# Designing a minibinder against beta-microseminoprotein

The target is beta-microseminoprotein from Testudinoidea, possibly a single domain of it, and the binder is a 93-residue miniprotein.

Target sequence: LVFVLCLIYPGCFRDGEMHDFGVYWYTKDCLRCYCTREVVSCCNITLTPVGYDQEKCESVFDVESCSYQVRGKINPLQRCEVESWVI

Starting design: GKLKSIIAQQQPIFRGNKLIKSIIRFEIVESDSDSDSDSDYESITRIKIVVESESDYDKAIKEAKKMSKKARRLMIQILKIYRKRYKEQLKKQ

This is the structural model for those sequences.
Amino acid sequence: LVFVLCLIYPGCFRDGEMHDFGVYWYTKDCLRCYCTREVVSCCNITLTPVGYDQEKCESVFDVESCSYQVRGKINPLQRCEVESWVI
Amino acid sequence: GKLKSIIAQQQPIFRGNKLIKSIIRFEIVESDSDSDSDSDYESITRIKIVVESESDYDKAIKEAKKMSKKARRLMIQILKIYRKRYKEQLKKQ
């Protein structure tokens, strides 16, 4: 069915994978993406810490869990207050 | 007012592998607090910024400078993080 092949253009092709229209998926960049006929719309699924003491504390990313931990640069047990977490 | 919360989101939008824009949304909640009052009313400011080029971040920072002191400081920190993510996403294409 030649005409059906045109209709099987099945959605969004991204990062070597085909995704159906209206489907969400997760990327290796820790994004949740949504396929439309016009664009792929994504949002970050990782909460990012903001407003901590940049001199004494650091944020460390864990790609396996798509999450940050905020800890002391010298002493990991140092308490590090975080004012906000953003996507 | 006293900053009660700040929520922010960055939403990259692609066509294929090409980043075509990034939408930034802020929701800023401030209270006019007096500890003995039932009139603890919250004000909510919602801001949407459409970023189609890196220079749009300079404009976004200027808009953040119009906010209250604490909200401005956090918004600018957030915008710097989002600008870095935007540049990294541009390099992938």

The binder meets the target with its first strand and second helix. The strand pairs with the target's backbone, with hydrogen bonds from Ala8 to target Ile87, Pro12 to target Cys42 and Phe14 to target Val40. In the following loop, the backbone of Gly16 bonds to target Arg14.

Along the helix, Leu74, Ile78, Ile81 and Tyr82 cover a mostly nonpolar surface formed by the target's Val50, Val86, Thr48 and Ile87. Salt bridges flank this patch, joining Arg73 to target Glu83 and Lys92 to target Asp29.

All structures and binding effects here are predictions rather than measurements, and they may be mistaken. Every mutation is in the binder and is made on the current lead, initially the starting design.

## Val6 and Tyr15

With valine in place of Ile6 and tyrosine in place of Arg15, the design comes out behind in the prediction. Both original residues belong to the first strand and only graze the target, Ile6 at Ser84 and Arg15 at Glu38 and Val39. The variant has no reliable pose, and such light contacts do not explain why.

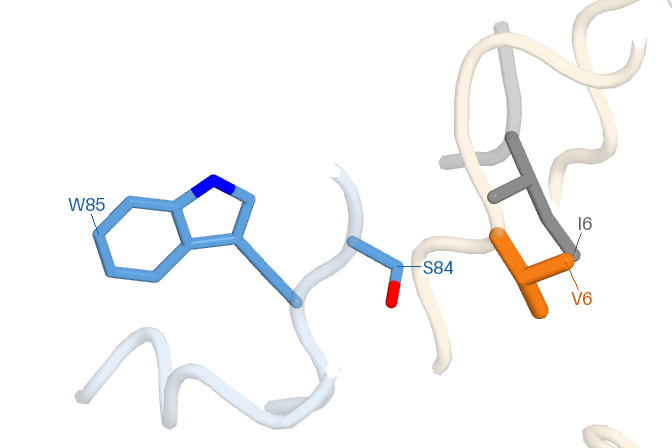
Valine in place of Ile6 near target Ser84 and Trp85, with the old side chain gray, the new one orange and target residues blue. These views use one predicted model apiece and draw its polar contacts as dashes; some don't hold up in repeat predictions, and the text doesn't count them.

## Met6 and Tyr89

Methionine in place of Ile6 and tyrosine in place of Gln89 put the design behind the current lead. Gln89, on the second helix, originally just brushes target Leu31. A longer chain and a bulky ring could each crowd the edge of the site, but the modelled placement is too uncertain to tell.

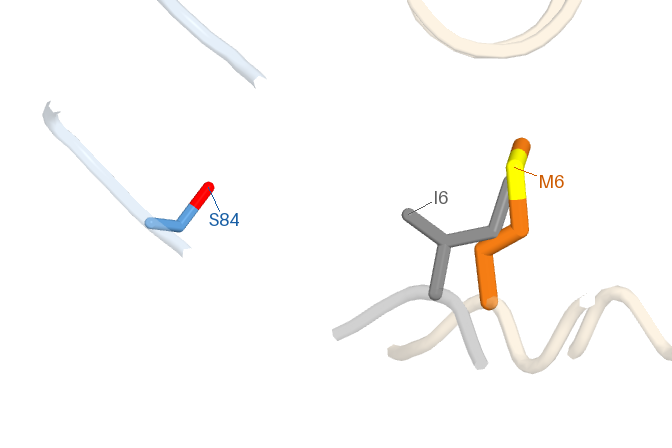
Methionine in place of Ile6, beside target Ser84.

## Trp70 and Ser82

Tryptophan in place of Lys70, together with serine in place of Tyr82, comes out behind. No dependable pose emerges. Serine is probably too short to cover target Ile87 as the tyrosine does, while tryptophan removes a positive charge near target Glu83. Either could be responsible.

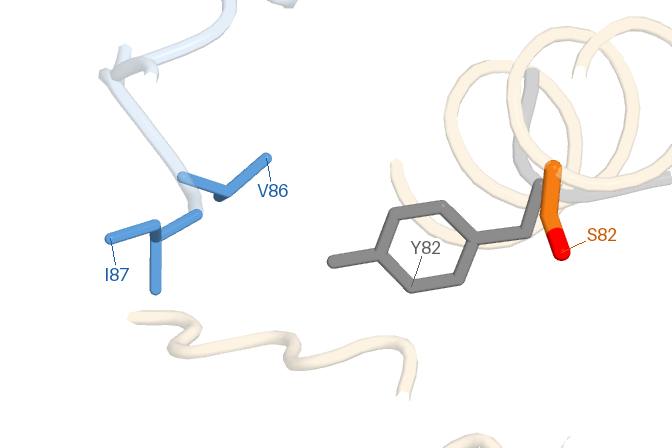
Serine in place of Tyr82, with target Val86 and Ile87.

## Met14 and Arg77

The prediction puts methionine in place of Phe14 and arginine in place of Gln77 behind the current lead. Phe14 rests against the target's Arg14 and Cys42, and Gln77 hydrogen-bonds to the backbone of target Gly51. The variant cannot be placed with confidence, perhaps because it gives up both a flat packing surface and an amide of suitable reach.

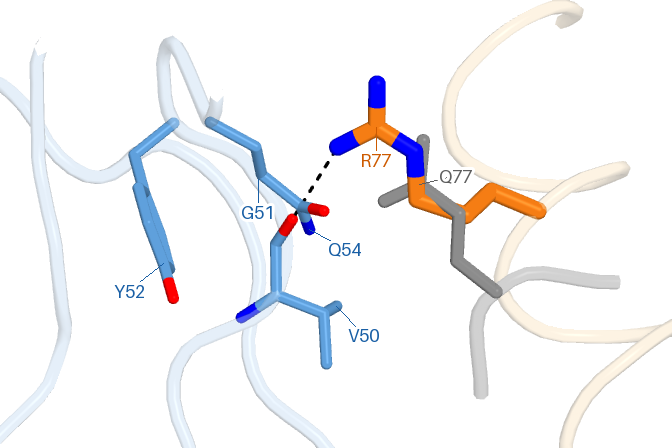
Arginine in place of Gln77, near target Val50, Gly51, Tyr52 and Gln54.

## Glu15 and Leu89

With glutamate in place of Arg15 and leucine in place of Gln89, the design comes out about level and is not kept. Position 15 still skims the target's Glu38 and Val39 despite its reversed charge. Leu89 packs against the target's Asp29 and Leu31, where glutamine hardly reaches, but the pair brings no net predicted gain.

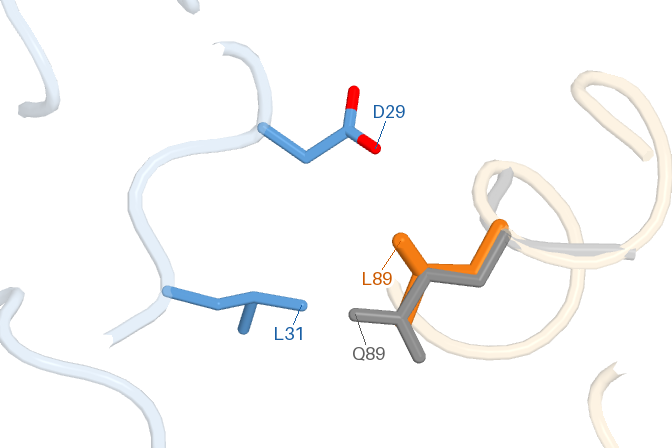
Leucine in place of Gln89 by target Asp29 and Leu31, with the old binder laid onto the new pose.

## Thr7 and Arg9

Threonine in place of Ile7 and arginine in place of Gln9 come out ahead, and this design becomes the current lead. Neither residue at position 7 makes lasting contact with the target. Position 9 keeps its faint touch on target Ile87 and loses that on Cys43, while Phe14 gains packing on target Val40. The benefit may be indirect, through how the strand sits, and cannot be assigned to either mutation.

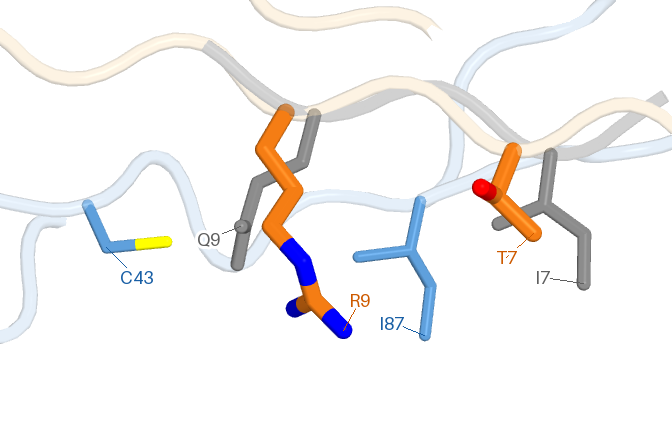
Arginine in place of Gln9 and threonine in place of Ile7, with target Cys43 and Ile87.

## Tyr15 and Asn77

Tyrosine in place of Arg15 and asparagine in place of Gln77 leave the design far behind, without a trustworthy pose. In the current lead, Gln77 bonds to the backbone of target Gly51 and lies against target Gln54. Asparagine is one carbon shorter and may not reach, although Tyr15 also appears in an earlier losing pair.

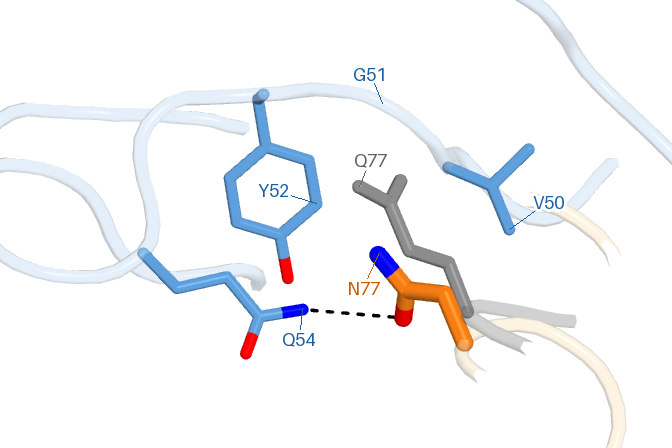
Asparagine in place of Gln77, near target Val50, Gly51, Tyr52 and Gln54.

## Pro17 and Asp84

The design with proline in place of Asn17 and aspartate in place of Lys84 comes out far behind. Asn17, in the loop, hydrogen-bonds to target Arg14, whereas Lys84, on the helix, only grazes target Ser59. Proline lacks asparagine's amide and restricts the backbone, so a disturbed loop is plausible, but the variant's pose is too uncertain to confirm it.

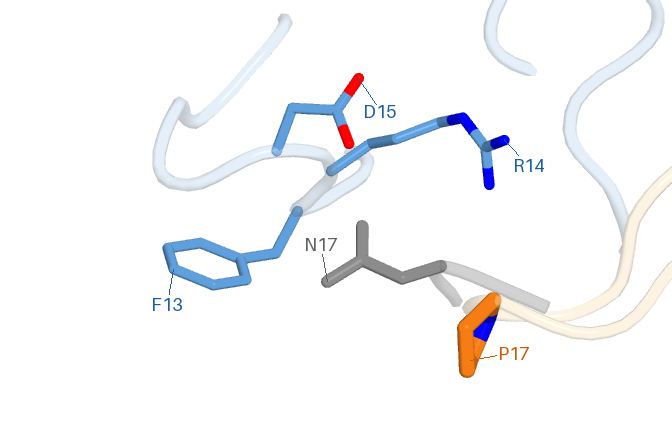
Proline in place of Asn17, with target Phe13, Arg14 and Asp15.

## Leu10 and Leu14

Leucine in place of both Gln10 and Phe14 falls far behind in the prediction, and no credible pose remains. In the current lead, Gln10 bonds to target Asn44 through both backbone and side chain, and Phe14 nestles among the target's Arg14, Leu31, Val40 and Cys42. Leucine has no side-chain hydrogen bonds to offer the first site and probably fills the second less well than a ring.

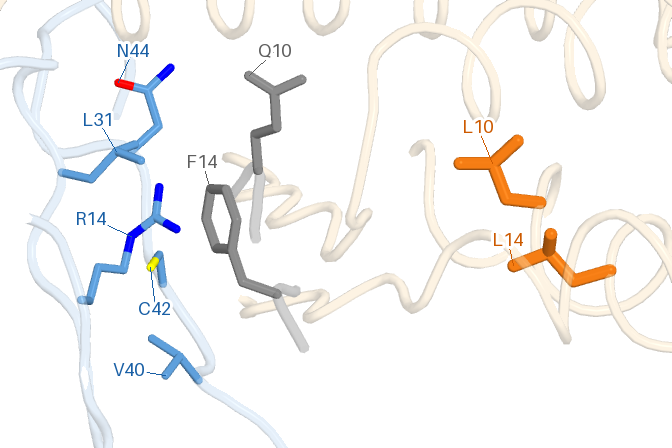
Leucine in place of Phe14 and Gln10, with the variant laid onto the earlier design's pose, beside target Arg14, Leu31, Val40, Cys42 and Asn44.

## Phe13 and His82

Phenylalanine in place of Ile13 and histidine in place of Tyr82 finish roughly even, so the current lead stands. Position 13 keeps target Ser41 but loses Val39. Tyr82 touches the target only lightly in this lead, and histidine just skims target Thr48. Arg85 gains a hydrogen bond to target Asn44, while Gln10 loses one and Phe14 leaves target Val40. These shifts may offset one another.

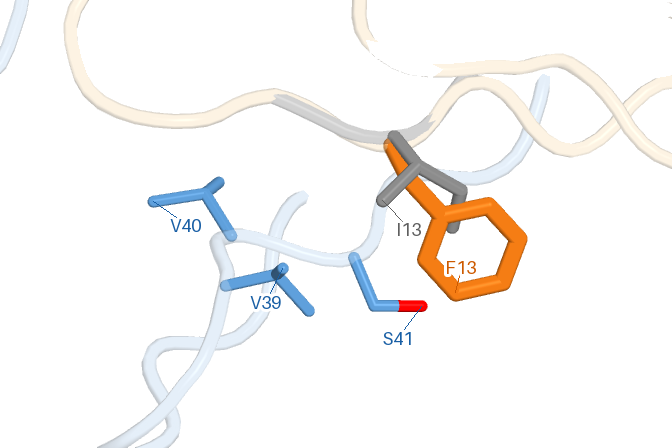
Phenylalanine in place of Ile13, over target Val39, Val40 and Ser41.

## Thr78

Threonine in place of Ile78 comes out ahead on its own and is carried forward. Isoleucine packs against the target's Val50 and Val86, while threonine keeps only Val86. Elsewhere, the backbone of Ile6 bonds to target Ser84, Ala8 packs on target Val86 and Leu74 meets target Glu83. Gln10 loses its bonds to target Asn44, and Phe14 leaves target Leu31. A smaller, more polar side chain may let helix and strand settle differently against the target's C-terminal end.

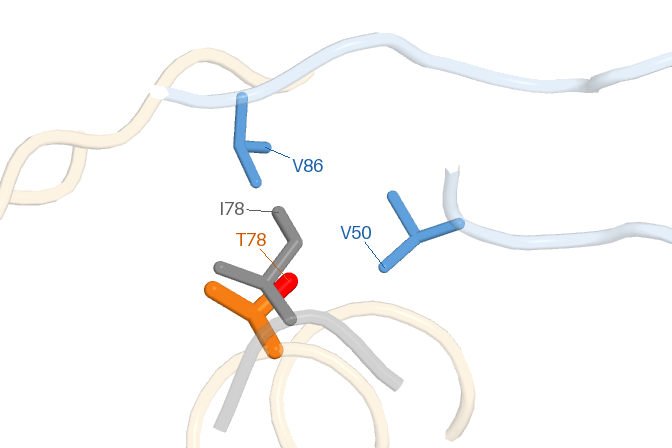
Threonine in place of Ile78, facing target Val50 and Val86.

## Ala13 and His82

Alanine in place of Ile13, with histidine in place of Tyr82, comes out behind. Alanine still meets target Val39 but loses Ser41. Histidine preserves tyrosine's hydrogen bond to the backbone of target Ile87, though not its packing there. Two smaller side chains thus cover less surface, which Gln11's new contact with target Cys43 apparently cannot make up.

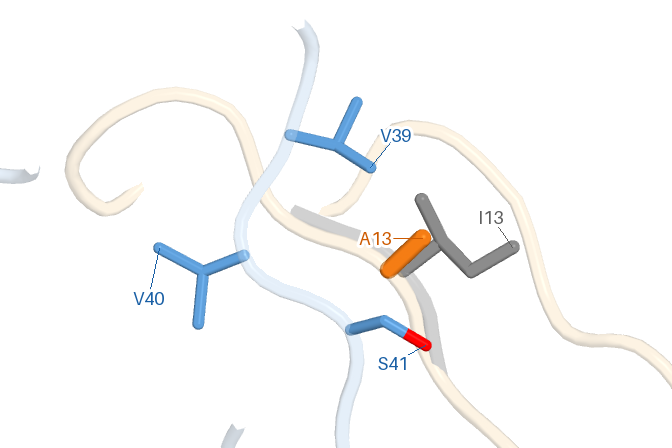
Alanine in place of Ile13, over target Val39, Val40 and Ser41.

## Leu16 and Leu82

With leucine in place of both Gly16 and Tyr82, the design lands far behind and its placement is unclear. The backbone of Gly16 bonds to target Arg14, possibly in a loop shape that disfavors a side chain. Leu82, for its part, cannot reproduce tyrosine's side-chain hydrogen bond to target Ile87.

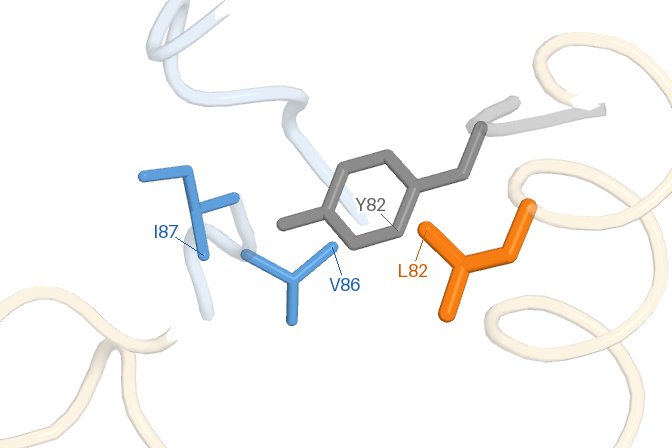
Leucine in place of Tyr82, with target Val86 and Ile87.

## Gly17 and Met20

Glycine in place of Asn17 and methionine in place of Ile20, on the second strand, come out far behind. Their light contacts disappear, Asn17's with target Arg14 and Asp15, and Ile20's with target Val39. Gly16 also loses its bond to target Arg14, and Pro12 leaves target Leu31. New bonds from Gln11 to target Ser41 and Arg15 to target Glu38 do not compensate. A looser loop may be the cause.

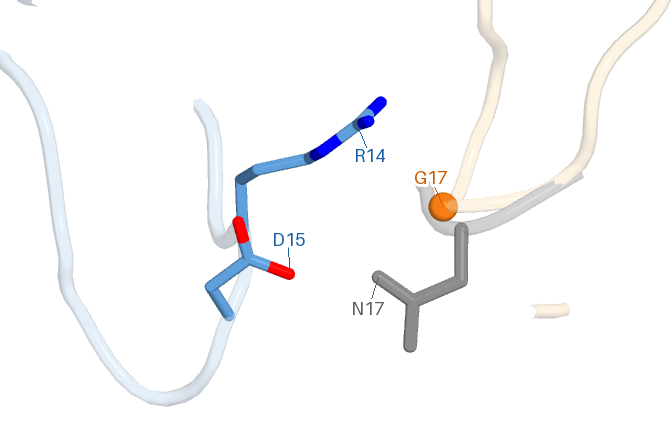
Glycine in place of Asn17, near target Arg14 and Asp15.

## His13 and Tyr17

The prediction places histidine in place of Ile13 and tyrosine in place of Asn17 far behind, with no convincing pose. Histidine puts a polar ring where isoleucine covers the target's Val39 and Ser41, and tyrosine adds bulk to the loop near target Arg14. Their effects cannot be separated.

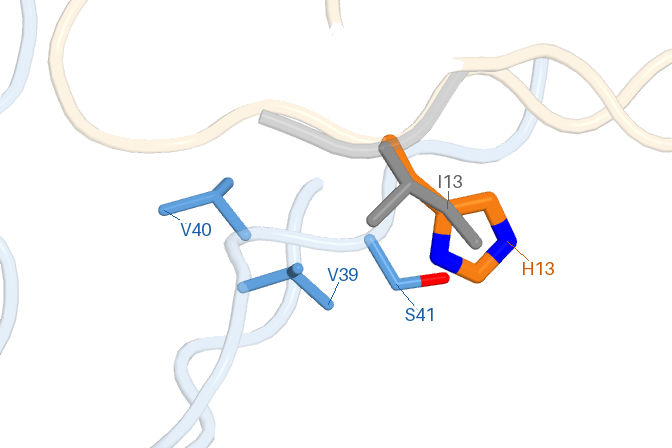
Histidine in place of Ile13, over target Val39, Val40 and Ser41.

## Asp17 and Tyr85

Aspartate in place of Asn17 and tyrosine in place of Arg85 also trail by a wide margin. In the current lead, Arg85 reaches from the helix to pack on target Asn44 and bond to target Thr48 and the backbone of Ile87. Tyrosine's single hydroxyl is unlikely to replace that network. Aspartate might seem to suit nearby target Arg14, but the pair gives no reliable pose to inspect.

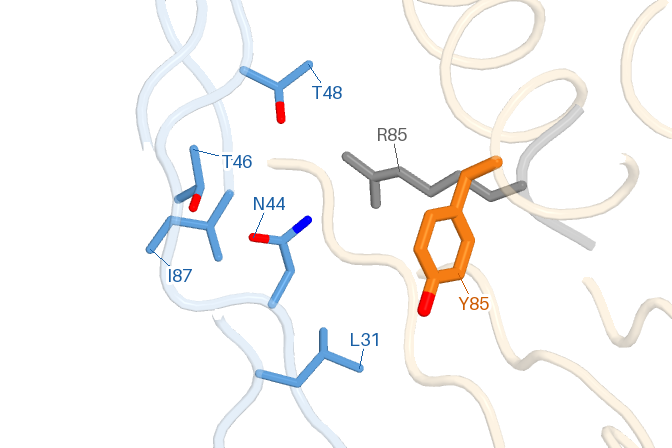
Tyrosine in place of Arg85, among target Leu31, Asn44, Thr46, Thr48 and Ile87.

## Lys9 and Val78

Lysine in place of Arg9 and valine in place of Thr78 come out far behind. Lysine grazes target Ile87 just as arginine does. Valine restores packing on target Val50 and Phe14 regains target Leu31, but Ile6 loses its bond to target Ser84, Leu74 leaves target Glu83 and Tyr82 stops packing on target Ile87. This partly reverses the changes seen with Thr78. Since valine and threonine are similar in size, the hydroxyl may matter, though Lys9 could share the blame.

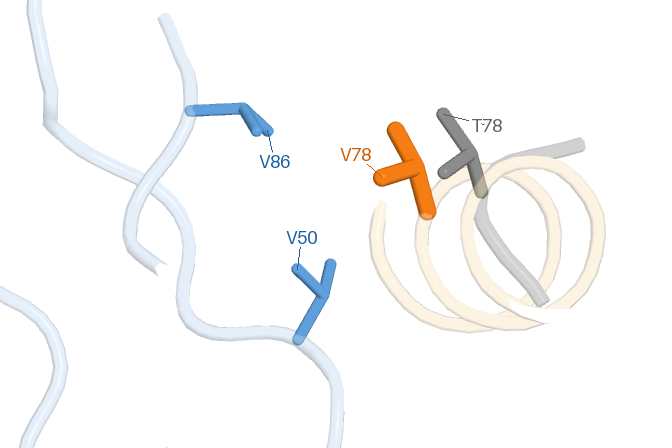
Valine in place of Thr78, facing target Val50 and Val86.

## Phe12 and Phe57

Phenylalanine in place of both Pro12 and Tyr57 comes out ahead and becomes the current lead. Phe12 retains proline's packing on target Leu31 and backbone bond to target Cys42, but no longer packs on Cys42. Gln11 gains a bond to target Ser41 and contact with Cys43, Gln89 bonds to target Asp29, and Thr78 leaves target Val86. Position 57, on the first helix, has no lasting target contact either way. Phe12 is therefore the likelier contributor, although it is not tested alone.

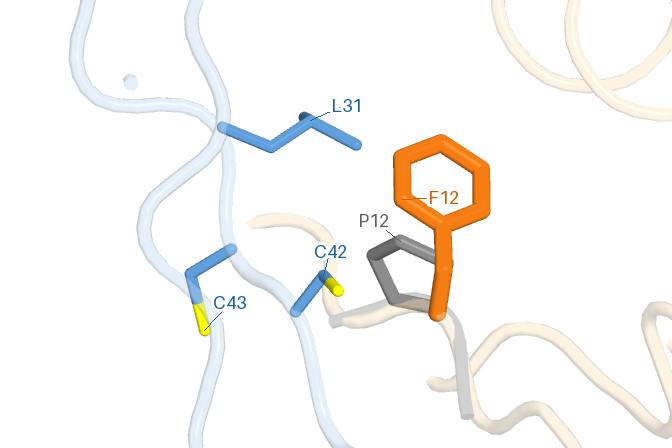
Phenylalanine in place of Pro12, with target Leu31, Cys42 and Cys43.

## Leu12

Leucine in place of Phe12 drops the design far behind in the prediction. It keeps the same contacts with the target's Leu31 and Cys42, so these do not explain the loss. Elsewhere, Ala8 leaves target Val86, Gln11 leaves target Cys43 and Lys70 loses its salt bridge to target Glu83. In exchange, Ile6 meets target Val86, Asn17 bonds to target Arg14 and Gln77 bonds to the backbone of target Tyr52. The aromatic ring may seat the strand better than a branched chain does.

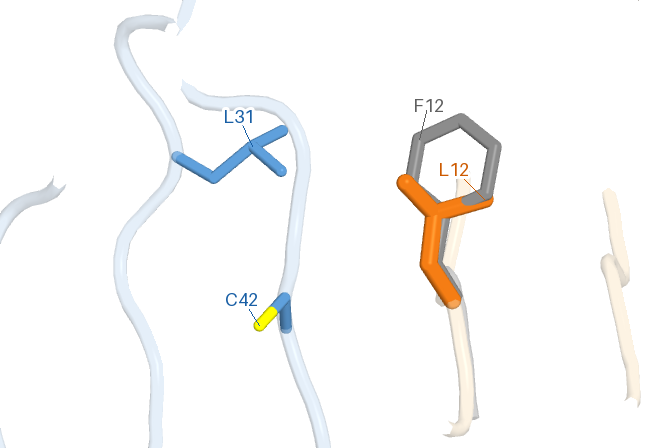
Leucine in place of Phe12, with target Leu31 and Cys42.

## The resulting design

The best design overall carries Thr7, Arg9, Phe12, Phe57 and Thr78. It comes out far ahead of the start in the prediction, with a confidently modelled interface.

Final sequence: GKLKSITARQQFIFRGNKLIKSIIRFEIVESDSDSDSDSDYESITRIKIVVESESDFDKAIKEAKKMSKKARRLMIQTLKIYRKRYKEQLKKQ

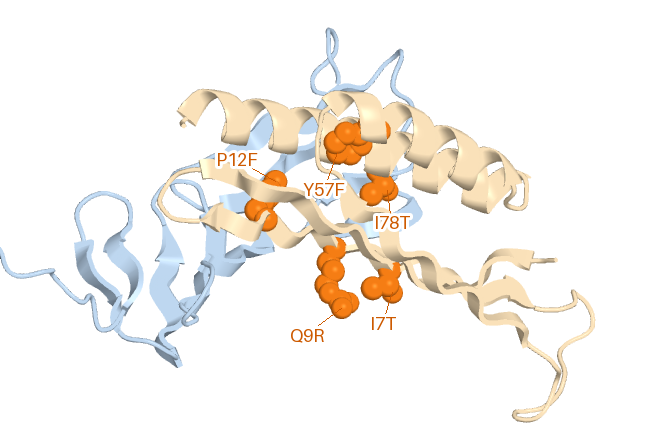
The whole final complex, with the target pale blue, the binder pale orange and side chains that differ from the start as orange spheres.

## What this target wants from a binder

The predictions favor a strand paired to the target's Ile87, Cys42 and Val40 through binder positions 8, 12 and 14. They favor phenylalanine at 12, against target Leu31, and at 14, against target Arg14 and Cys42. A sizeable nonpolar residue suits position 13, and the loop fares best with Gly16 and Asn17.

On the helix, the predictions favor Leu74 and Ile81 over the target's Val50 and Thr48, with threonine rather than a purely nonpolar residue at 78. Gln77, Tyr82 and Arg85 supply hydrogen bonds to the target's Gly51, Ile87 and Thr48. At the ends, Lys70 and Arg73 complement target Glu83, while Gln89 and Lys92 engage target Asp29.

The clearest things to avoid are leucine at 12 and a return to isoleucine at 78, both isolated by single mutations. Designs that replace Phe14, Gly16, Asn17, Gln77 or Arg85 also come out behind, but always with a second mutation, so those cautions are less certain.